Student: The target is a PUA domain-containing protein from Vulcanisaeta, possibly just one domain of it: MVKRYFLSNKDIKELSNAVGELGPVFRSAKKVEVYELNEITTVYLVDDKPLVAKLTVKVDSGQREYIIPLLTYFYLNPPYIPSYPTVTVDDGAVPHIVNGADVMRPGIKEISGNFGVGDVLLIKDLKGRYIAIGVSLMTADEMRSTSKGKVIKVIHHLGDKIWNLAQELLKAK

The starting design is a 66-residue minibinder: MSQEEKIELFERYSRQFERARREYKRAYKRAKATGSPEDIRAEKNAGKRVYKIFDKMLEVFEKINF

Structure prediction before any mutation:
């Protein structure tokens, strides 16, 4: 069952302290609406814009929650760009990624920042546009020294169900 | 161009993007199964169409003032 409700000011403050690099997104908000789509997907509407998601992802036969920026965030003139590590992929990798494939090392042209296993990464095309959000399968040093194989699990990409839901939510306003 | 016209154009490119993604997925699956040069070329061409449509879709989306 889909649930939608507004957070109290106290709840917004607590959330802003719990979401790391996304804290400023919530601290500047006048209102936050929670859209619980199902047991594994929650979307946060910040001042009526769908900017953040909480996703439950299967890892190592268990589950882990990730709170990530929605890709929509980057296309709505954000006042703040969260400080995540990034990778840049070539044009040949883009069709795979926007169809839900994980990122393979040969497709990566640039690795920026420092990160460990399980860290959230922003995935960019050669024009610097954000096309996906992923979780690293190795450290930054390991990724730079590896020449092949799967290196990033894609958890959100342009064209996925969450992207499409975000577009529907924007249209409804 | 009006806000409504930009939204309609974005939705048109979004539908083209969805079709191009499906076509790419089919072409990729076929190329992987056969390994033939013709199928590999078809996969690469379908991928270029995905990227071209994706590029236009995002250009329009960035101009919409929600």
């Amino acid at each position: 069952m889909v649930k939608r409700y507004f957070l109290s000011n106290k709840d917004i403050k607590e959330l802003s302290n719990a979401v790391g690099e996304l804290g400023p997104v919530f601290r500047s908000a006048k209102k936050v609406e929670v859209y619980e789509l199902n047991e594994i997907t929650t979307v946060y509407l910040v001042d009526d814009k769908p900017l953040v998601a909480k996703l439950t992802v299967k890892v190592d036969s268990g589950q882990r929650e990730y709170i990530i920026p929605l890709l929509t965030y980057f296309y709505l003139n954000p006042p703040y760009i969260p400080s995540y590590p990034t990778v840049t992929v070539d044009d040949g990798a883009v069709p795979h990624i926007v169809n839900g494939a994980d990122v393979m090392r040969p497709g990566i042209k640039e690795i920026s920042g420092n990160f460990g296993v399980g860290d959230v990464l922003l995935i960019k095309d050669l024009k610097g546009r954000y096309i996906a959000i992923g979780v690293s399968l190795m450290t930054a040093d390991e990724m730079r020294s590896t020449s092949k194989g799967k290196v990033i699990k894609v958890i959100h990409h342009l064209g996925d169900k969450i992207w499409n839901l975000a577009q529907e939510l924007l249209k409804a306003k | 161009m009006s806000q409504e016209e930009k939204i309609e154009l974005f939705e048109r490119y979004s539908r083209q993007f969805e079709r191009a993604r499906r076509e790419y997925k089919r072409a990729y699956k076929r190329a992987k199964a056969t390994g033939s040069p013709e199928d590999i070329r078809a996969e690469k061409n379908a991928g270029k169409r995905v990227y071209k449509i994706f590029d236009k879709m995002l250009e329009v989306f960035e101009k919409i003032n929600f």

What is the site like?

Tutor: It combines hydrophobic residues, including the target's Tyr75, Val94, Pro95, Val98, Leu158 and Leu170, with the positively charged Lys127, Arg129 and Lys171. Two binder helices lie against it. Residues numbered above 66 are always the target's, and the rest are the binder's unless noted. All structures and binding effects here are computed, with none tested by experiment.

Student: Each trial mutates the template, the best design so far. What do F10Q and F61S do?

Tutor: They are predicted to diminish binding greatly, so the template stays. Phe61 lies against the target's Thr72, Tyr75, Trp163, Gln167 and Leu170, whereas serine only grazes Tyr75. Gln10 replaces packing on Gln167 with hydrogen bonds to Gln167 and Lys171. Lost hydrophobic burial probably matters, though either mutation could be responsible.

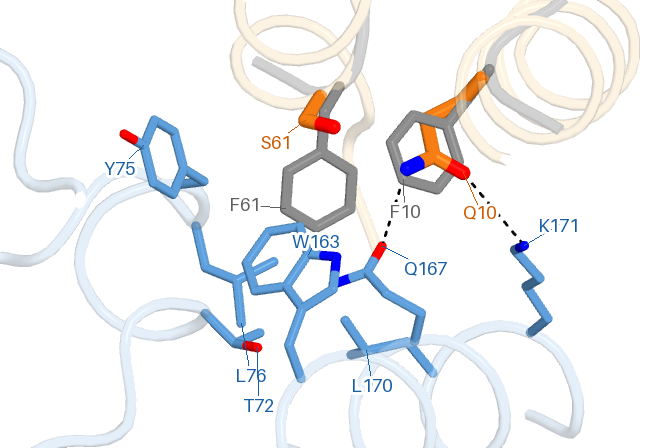
F61S and F10Q near the target's Tyr75, Trp163 and Gln167, with old side chains gray, new ones orange and target residues blue. Here and below, any dashes link polar atoms that lie close in one sampled model; the description keeps to bonds found in a majority of the models.

Student: What about E11D and Y24F?

Tutor: This pair comes out ahead in the prediction and becomes the template. Asp11 retains the salt bridge to Lys171, which Ile7 now also touches. Phe24 still rests on Pro95 and His96 but gives up tyrosine's hydrogen bond to His96. That bond seems dispensable, although neither mutation can be credited alone.

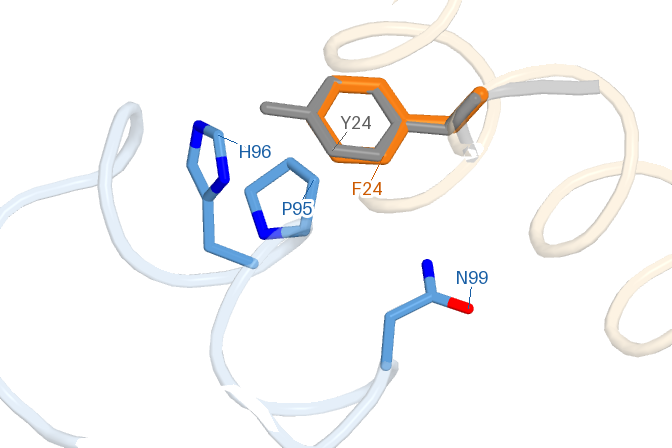
Y24F beside the target's Pro95, His96 and Asn99.

Student: And E18D with Y28E?

Tutor: Predicted binding is about the same, and the template stands. Asp18 loses a faint contact with Gly159 and Asn164, and Glu28 only brushes His96, where tyrosine packed. These first-helix contacts appear to contribute little.

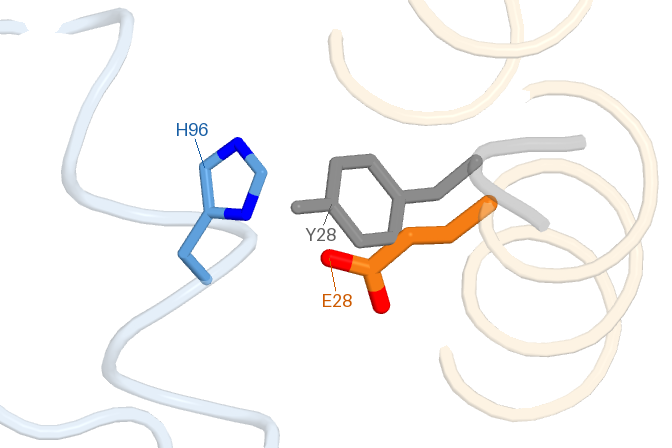
Y28E beside the target's His96.

Student: How do D11R and F66I fare?

Tutor: They come out behind in the prediction and are dropped. Arg11 puts a positive charge beside Lys171 in place of a salt bridge. At the binder's tail, Ile66 keeps Leu170 and forms a backbone hydrogen bond to the target's Lys49, but loses phenylalanine's packing on Leu76 and Lys171. Repulsion and lost packing are both plausible causes.

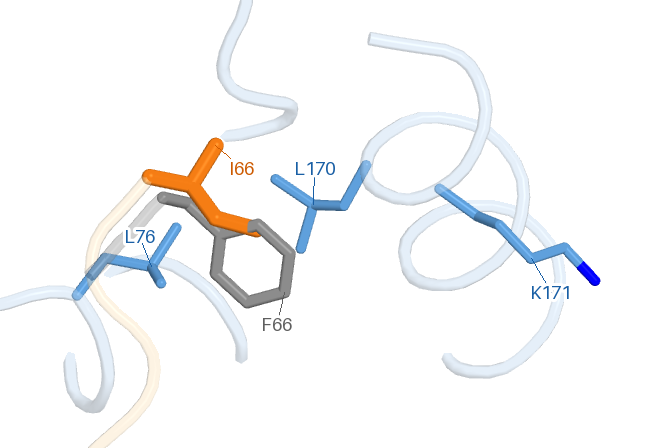
F66I near the target's Leu76, Leu170 and Lys171.

Student: What happens with K48D and F54M?

Tutor: They are predicted to boost binding, and both enter the template. Position 48 has no lasting target contact either way. Met54 fits against Val94, Ile131 and Leu158 as phenylalanine did, while Phe61 adds Leu76. Flexible methionine may suit this hydrophobic patch, but the contacts don't clearly explain the gain.

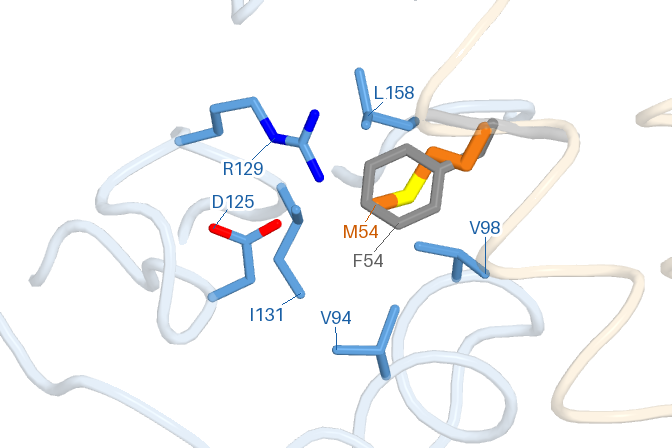
F54M among the target's Val94, Ile131 and Leu158.

Student: What do R22K and E43M change?

Tutor: The prediction hardly moves, so neither is kept. Position 22 stays clear of the target, and Met43 loses only glutamate's glancing contact with His96.

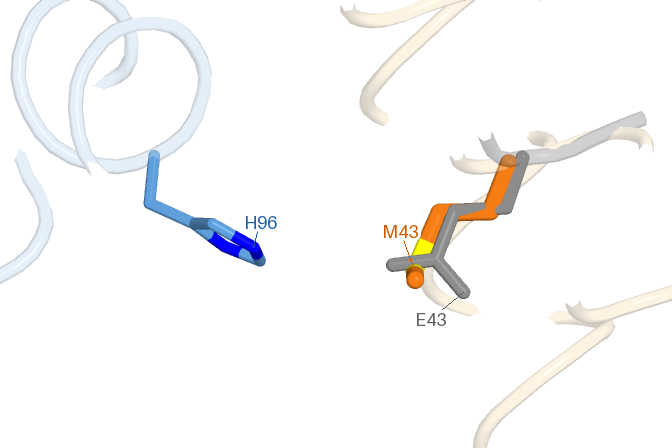
E43M near the target's His96.

Student: And Y28F with L58V?

Tutor: They come out level in the prediction, leaving the template in place. Phe28 still covers His96 without the hydroxyl. The shorter Val58 keeps Tyr75 but exchanges Leu158 for Arg129.

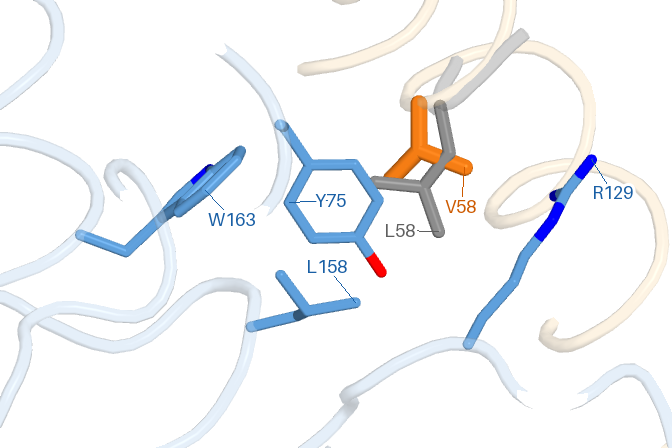
L58V near the target's Tyr75, Arg129 and Leu158.

Student: How about F24M and F66W?

Tutor: Binding is predicted to hold steady, and the template is retained. Met24 keeps Pro95 and His96, and Trp66 keeps Leu76, Leu170 and Lys171. Other large hydrophobic side chains seem able to cover both surfaces.

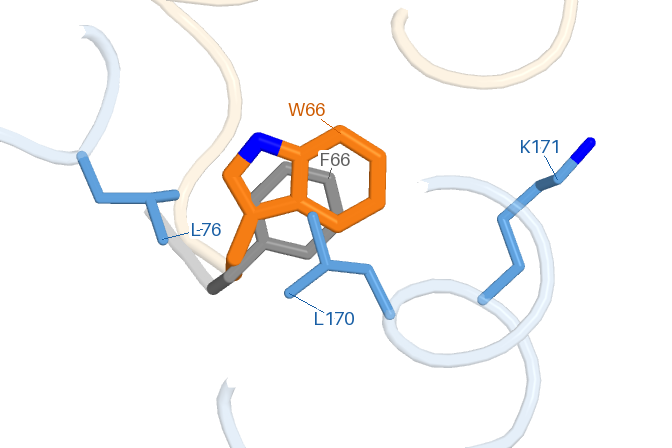
F66W against the target's Leu76, Leu170 and Lys171.

Student: What comes of E18L and D55E?

Tutor: No real change is predicted, so they are set aside. Leu18 has no stable target contact. Glu55, longer than aspartate but equally charged, preserves the salt bridges to Lys127 and Arg129.

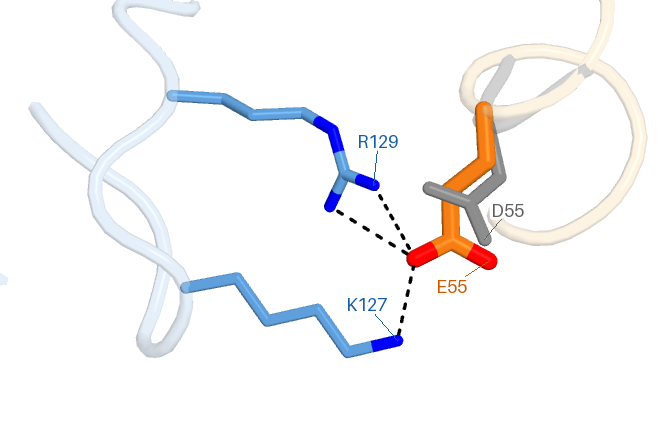
D55E beside the target's Lys127 and Arg129.

Student: And I7V with E62L?

Tutor: The pair roughly ties with the template in the prediction and is not adopted. Val7 still touches Lys171, and Leu62 rests on Tyr75 as glutamate did, suggesting that this contact needs no charge.

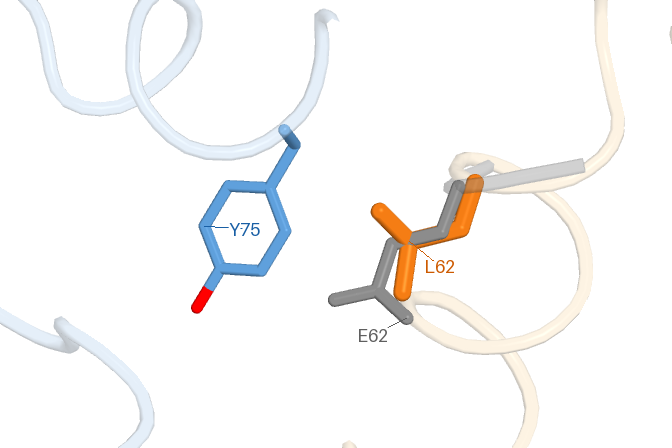
E62L beside the target's Tyr75.

Student: What about F10Y and E62K?

Tutor: Predicted binding stays much the same, and so does the template. Tyr10 keeps the ring against Gln167 and adds a hydrogen bond to Trp163. Lys62 packs on Tyr75 despite the reversed charge.

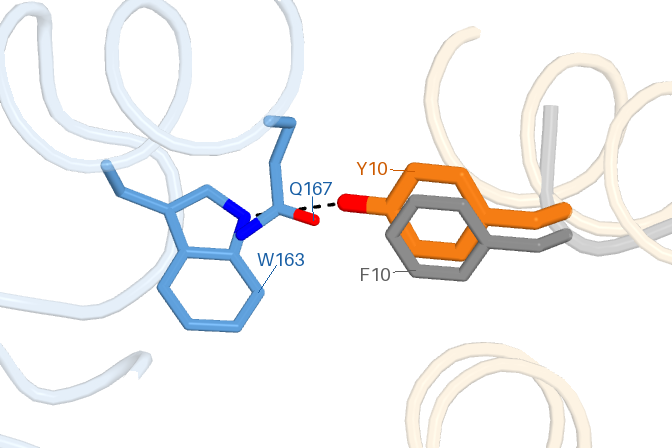
F10Y near the target's Trp163 and Gln167.

Student: How do F17V and L58A turn out?

Tutor: They come out far behind in the prediction and are discarded. Phe17 reaches Val98, Leu158 and Gly159, but valine makes no consistent contact. Ala58 leaves Tyr75 and Leu158 for Arg129, and Tyr51 loses its hydrogen bond to Asp125. Shrinking both side chains probably leaves the surface around Leu158 poorly covered.

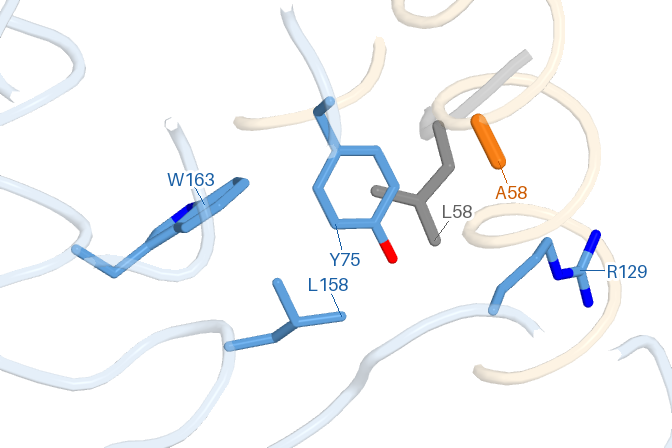
L58A near the target's Tyr75, Arg129 and Leu158.

Student: What do V50N and F61I do?

Tutor: They leave predicted binding about even and are not carried forward. Asn50 trades packing on Pro95 for a hydrogen bond to Asn99. Ile61 keeps only Tyr75 from phenylalanine's broad footprint, so the contacts don't readily explain the tie. Isoleucine may preserve burial that serine cannot, or the partner mutations may account for the difference.

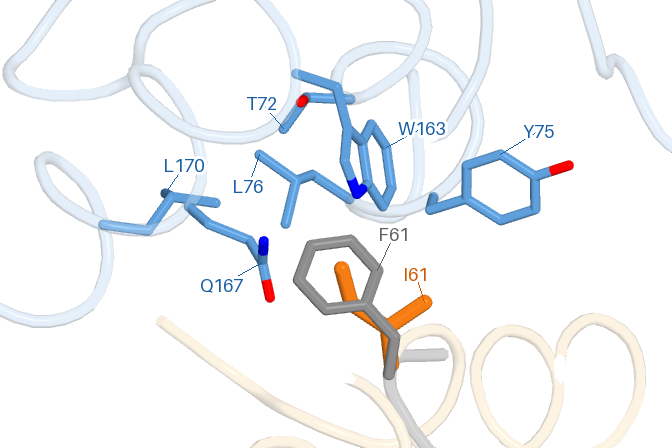
F61I near the target's Tyr75, Trp163 and Leu170.

Student: And F17Y with E18Q?

Tutor: The prediction is essentially unchanged, so the template remains. Tyr17 keeps the ring's contacts and hydrogen-bonds to the backbone of Leu158, while Gln18 bonds to Asn164 and the backbone of Gly159. New hydrogen bonds may merely repay the cost of displacing water.

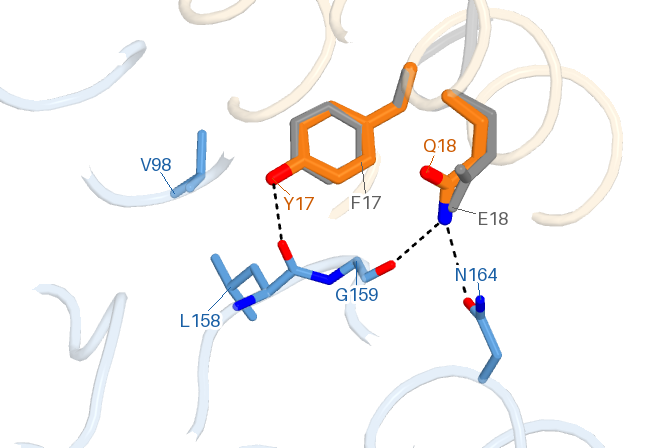
F17Y and E18Q near the target's Val98, Leu158, Gly159 and Asn164.

Student: What happens with F24Y and V50K?

Tutor: Together they are predicted to diminish binding, and neither is kept. Tyr24 regains the hydrogen bond to His96. Lys50 still packs on Pro95, reaches Val98, and bonds to Asn99 and the backbone of Pro95, while Arg21 loses packing on Asn99. Partly burying a charge may be costly, but the restored hydroxyl could also contribute.

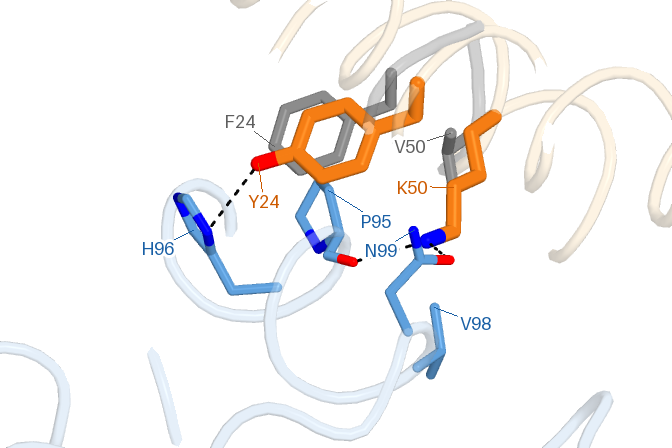
F24Y and V50K near the target's Pro95, His96, Val98 and Asn99.

Student: How about E43K and E62D?

Tutor: They come out about even in the prediction, and the template holds. Lys43 loses the faint His96 contact, and the short Asp62 no longer reaches Tyr75. Both contacts look optional.

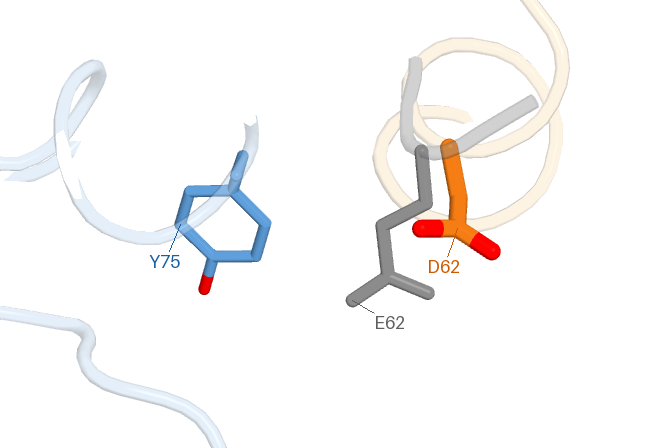
E62D near the target's Tyr75.

Student: What comes of F10Y and R21W?

Tutor: This design falls behind in the prediction and is dropped. Tyr10 packs on Gln167 and now hydrogen-bonds to it. Arg21 bonds to the backbones of both Val98 and Gly159, whereas tryptophan keeps Val98 and Asn99 but loses Gly159. Phe17 also slips off Leu158. Since F10Y was tolerated alongside E62K, losing arginine's bridge is the likelier cause.

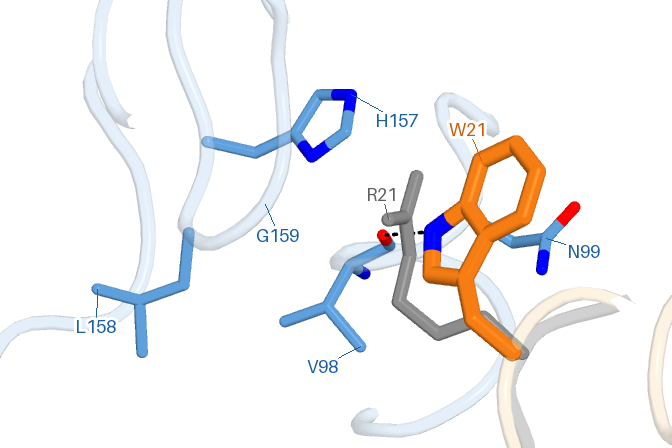
R21W near the target's Val98, Asn99 and Gly159.

Student: And K44E with D55S?

Tutor: Little change in binding is predicted, so the template stays. Position 44 remains away from the target. Ser55 replaces the salt bridges to Lys127 and Arg129 with a hydrogen bond to Arg129, suggesting that a neutral polar group can suffice.

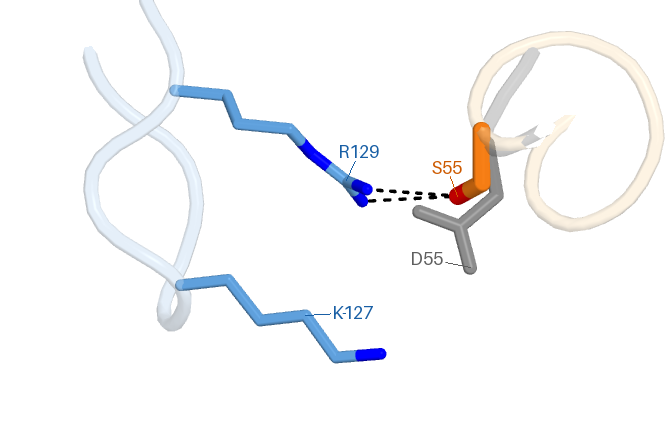
D55S near the target's Lys127 and Arg129.

Student: What do Y51H and L58G do?

Tutor: They finish level with the template in the prediction and are not adopted. His51 keeps Asp91 and Val94, swapping hydrogen bonds to Asp125 and Arg129 for one to the backbone of Asp91. Gly58 loses leucine's contacts, and Met54 leaves Ile131 and Leu158. The contacts don't explain this tolerance, but it points to F17V as the likelier source of the large drop seen alongside L58A.

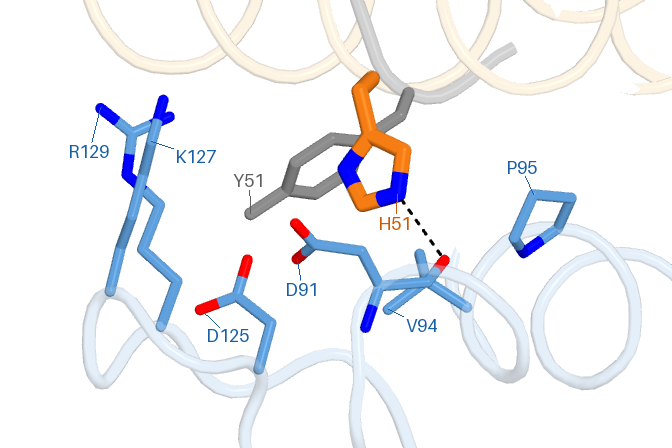
Y51H near the target's Asp91, Val94, Asp125 and Arg129.

Student: Which design is best overall?

Tutor: The template carrying E11D, Y24F, K48D and F54M comes out ahead of the start in the prediction, with a confidently modeled interface. Its sequence is: MSQEEKIELFDRYSRQFERARREFKRAYKRAKATGSPEDIRAEKNAGDRVYKIMDKMLEVFEKINF

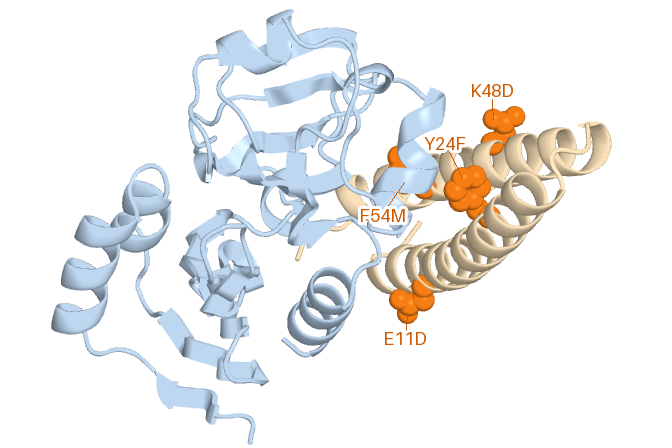
The whole final complex, with the target pale blue, the binder pale orange and side chains that differ from the start as orange spheres.

Student: So what does this target want from a binder?

Tutor: With the caution that every mutation came in a pair, the predictions favor an aromatic ring at binder position 17, over the target's Val98 and Leu158, and arginine at 21, bridging the backbones of Val98 and Gly159. They favor a ring at 10 against Gln167, a sizable hydrophobic residue at 61 against Tyr75, and an aromatic at 66 over Leu76 and Leu170.

Phenylalanine or methionine suits 24, on Pro95 and His96, and methionine suits 54, among Val94, Ile131 and Leu158. An acidic residue at 11 complements Lys171, while 55 accepts an acid or serine near Arg129. Positions 18, 28, 43 and 62 are forgiving.

The predictions argue against shrinking 17 and 58 together, making both 10 and 61 polar, or putting tryptophan at 21. Positive charges at 11 and 50 also appear only in designs that fall behind, and extra hydrogen bonds bring no reliable predicted gain.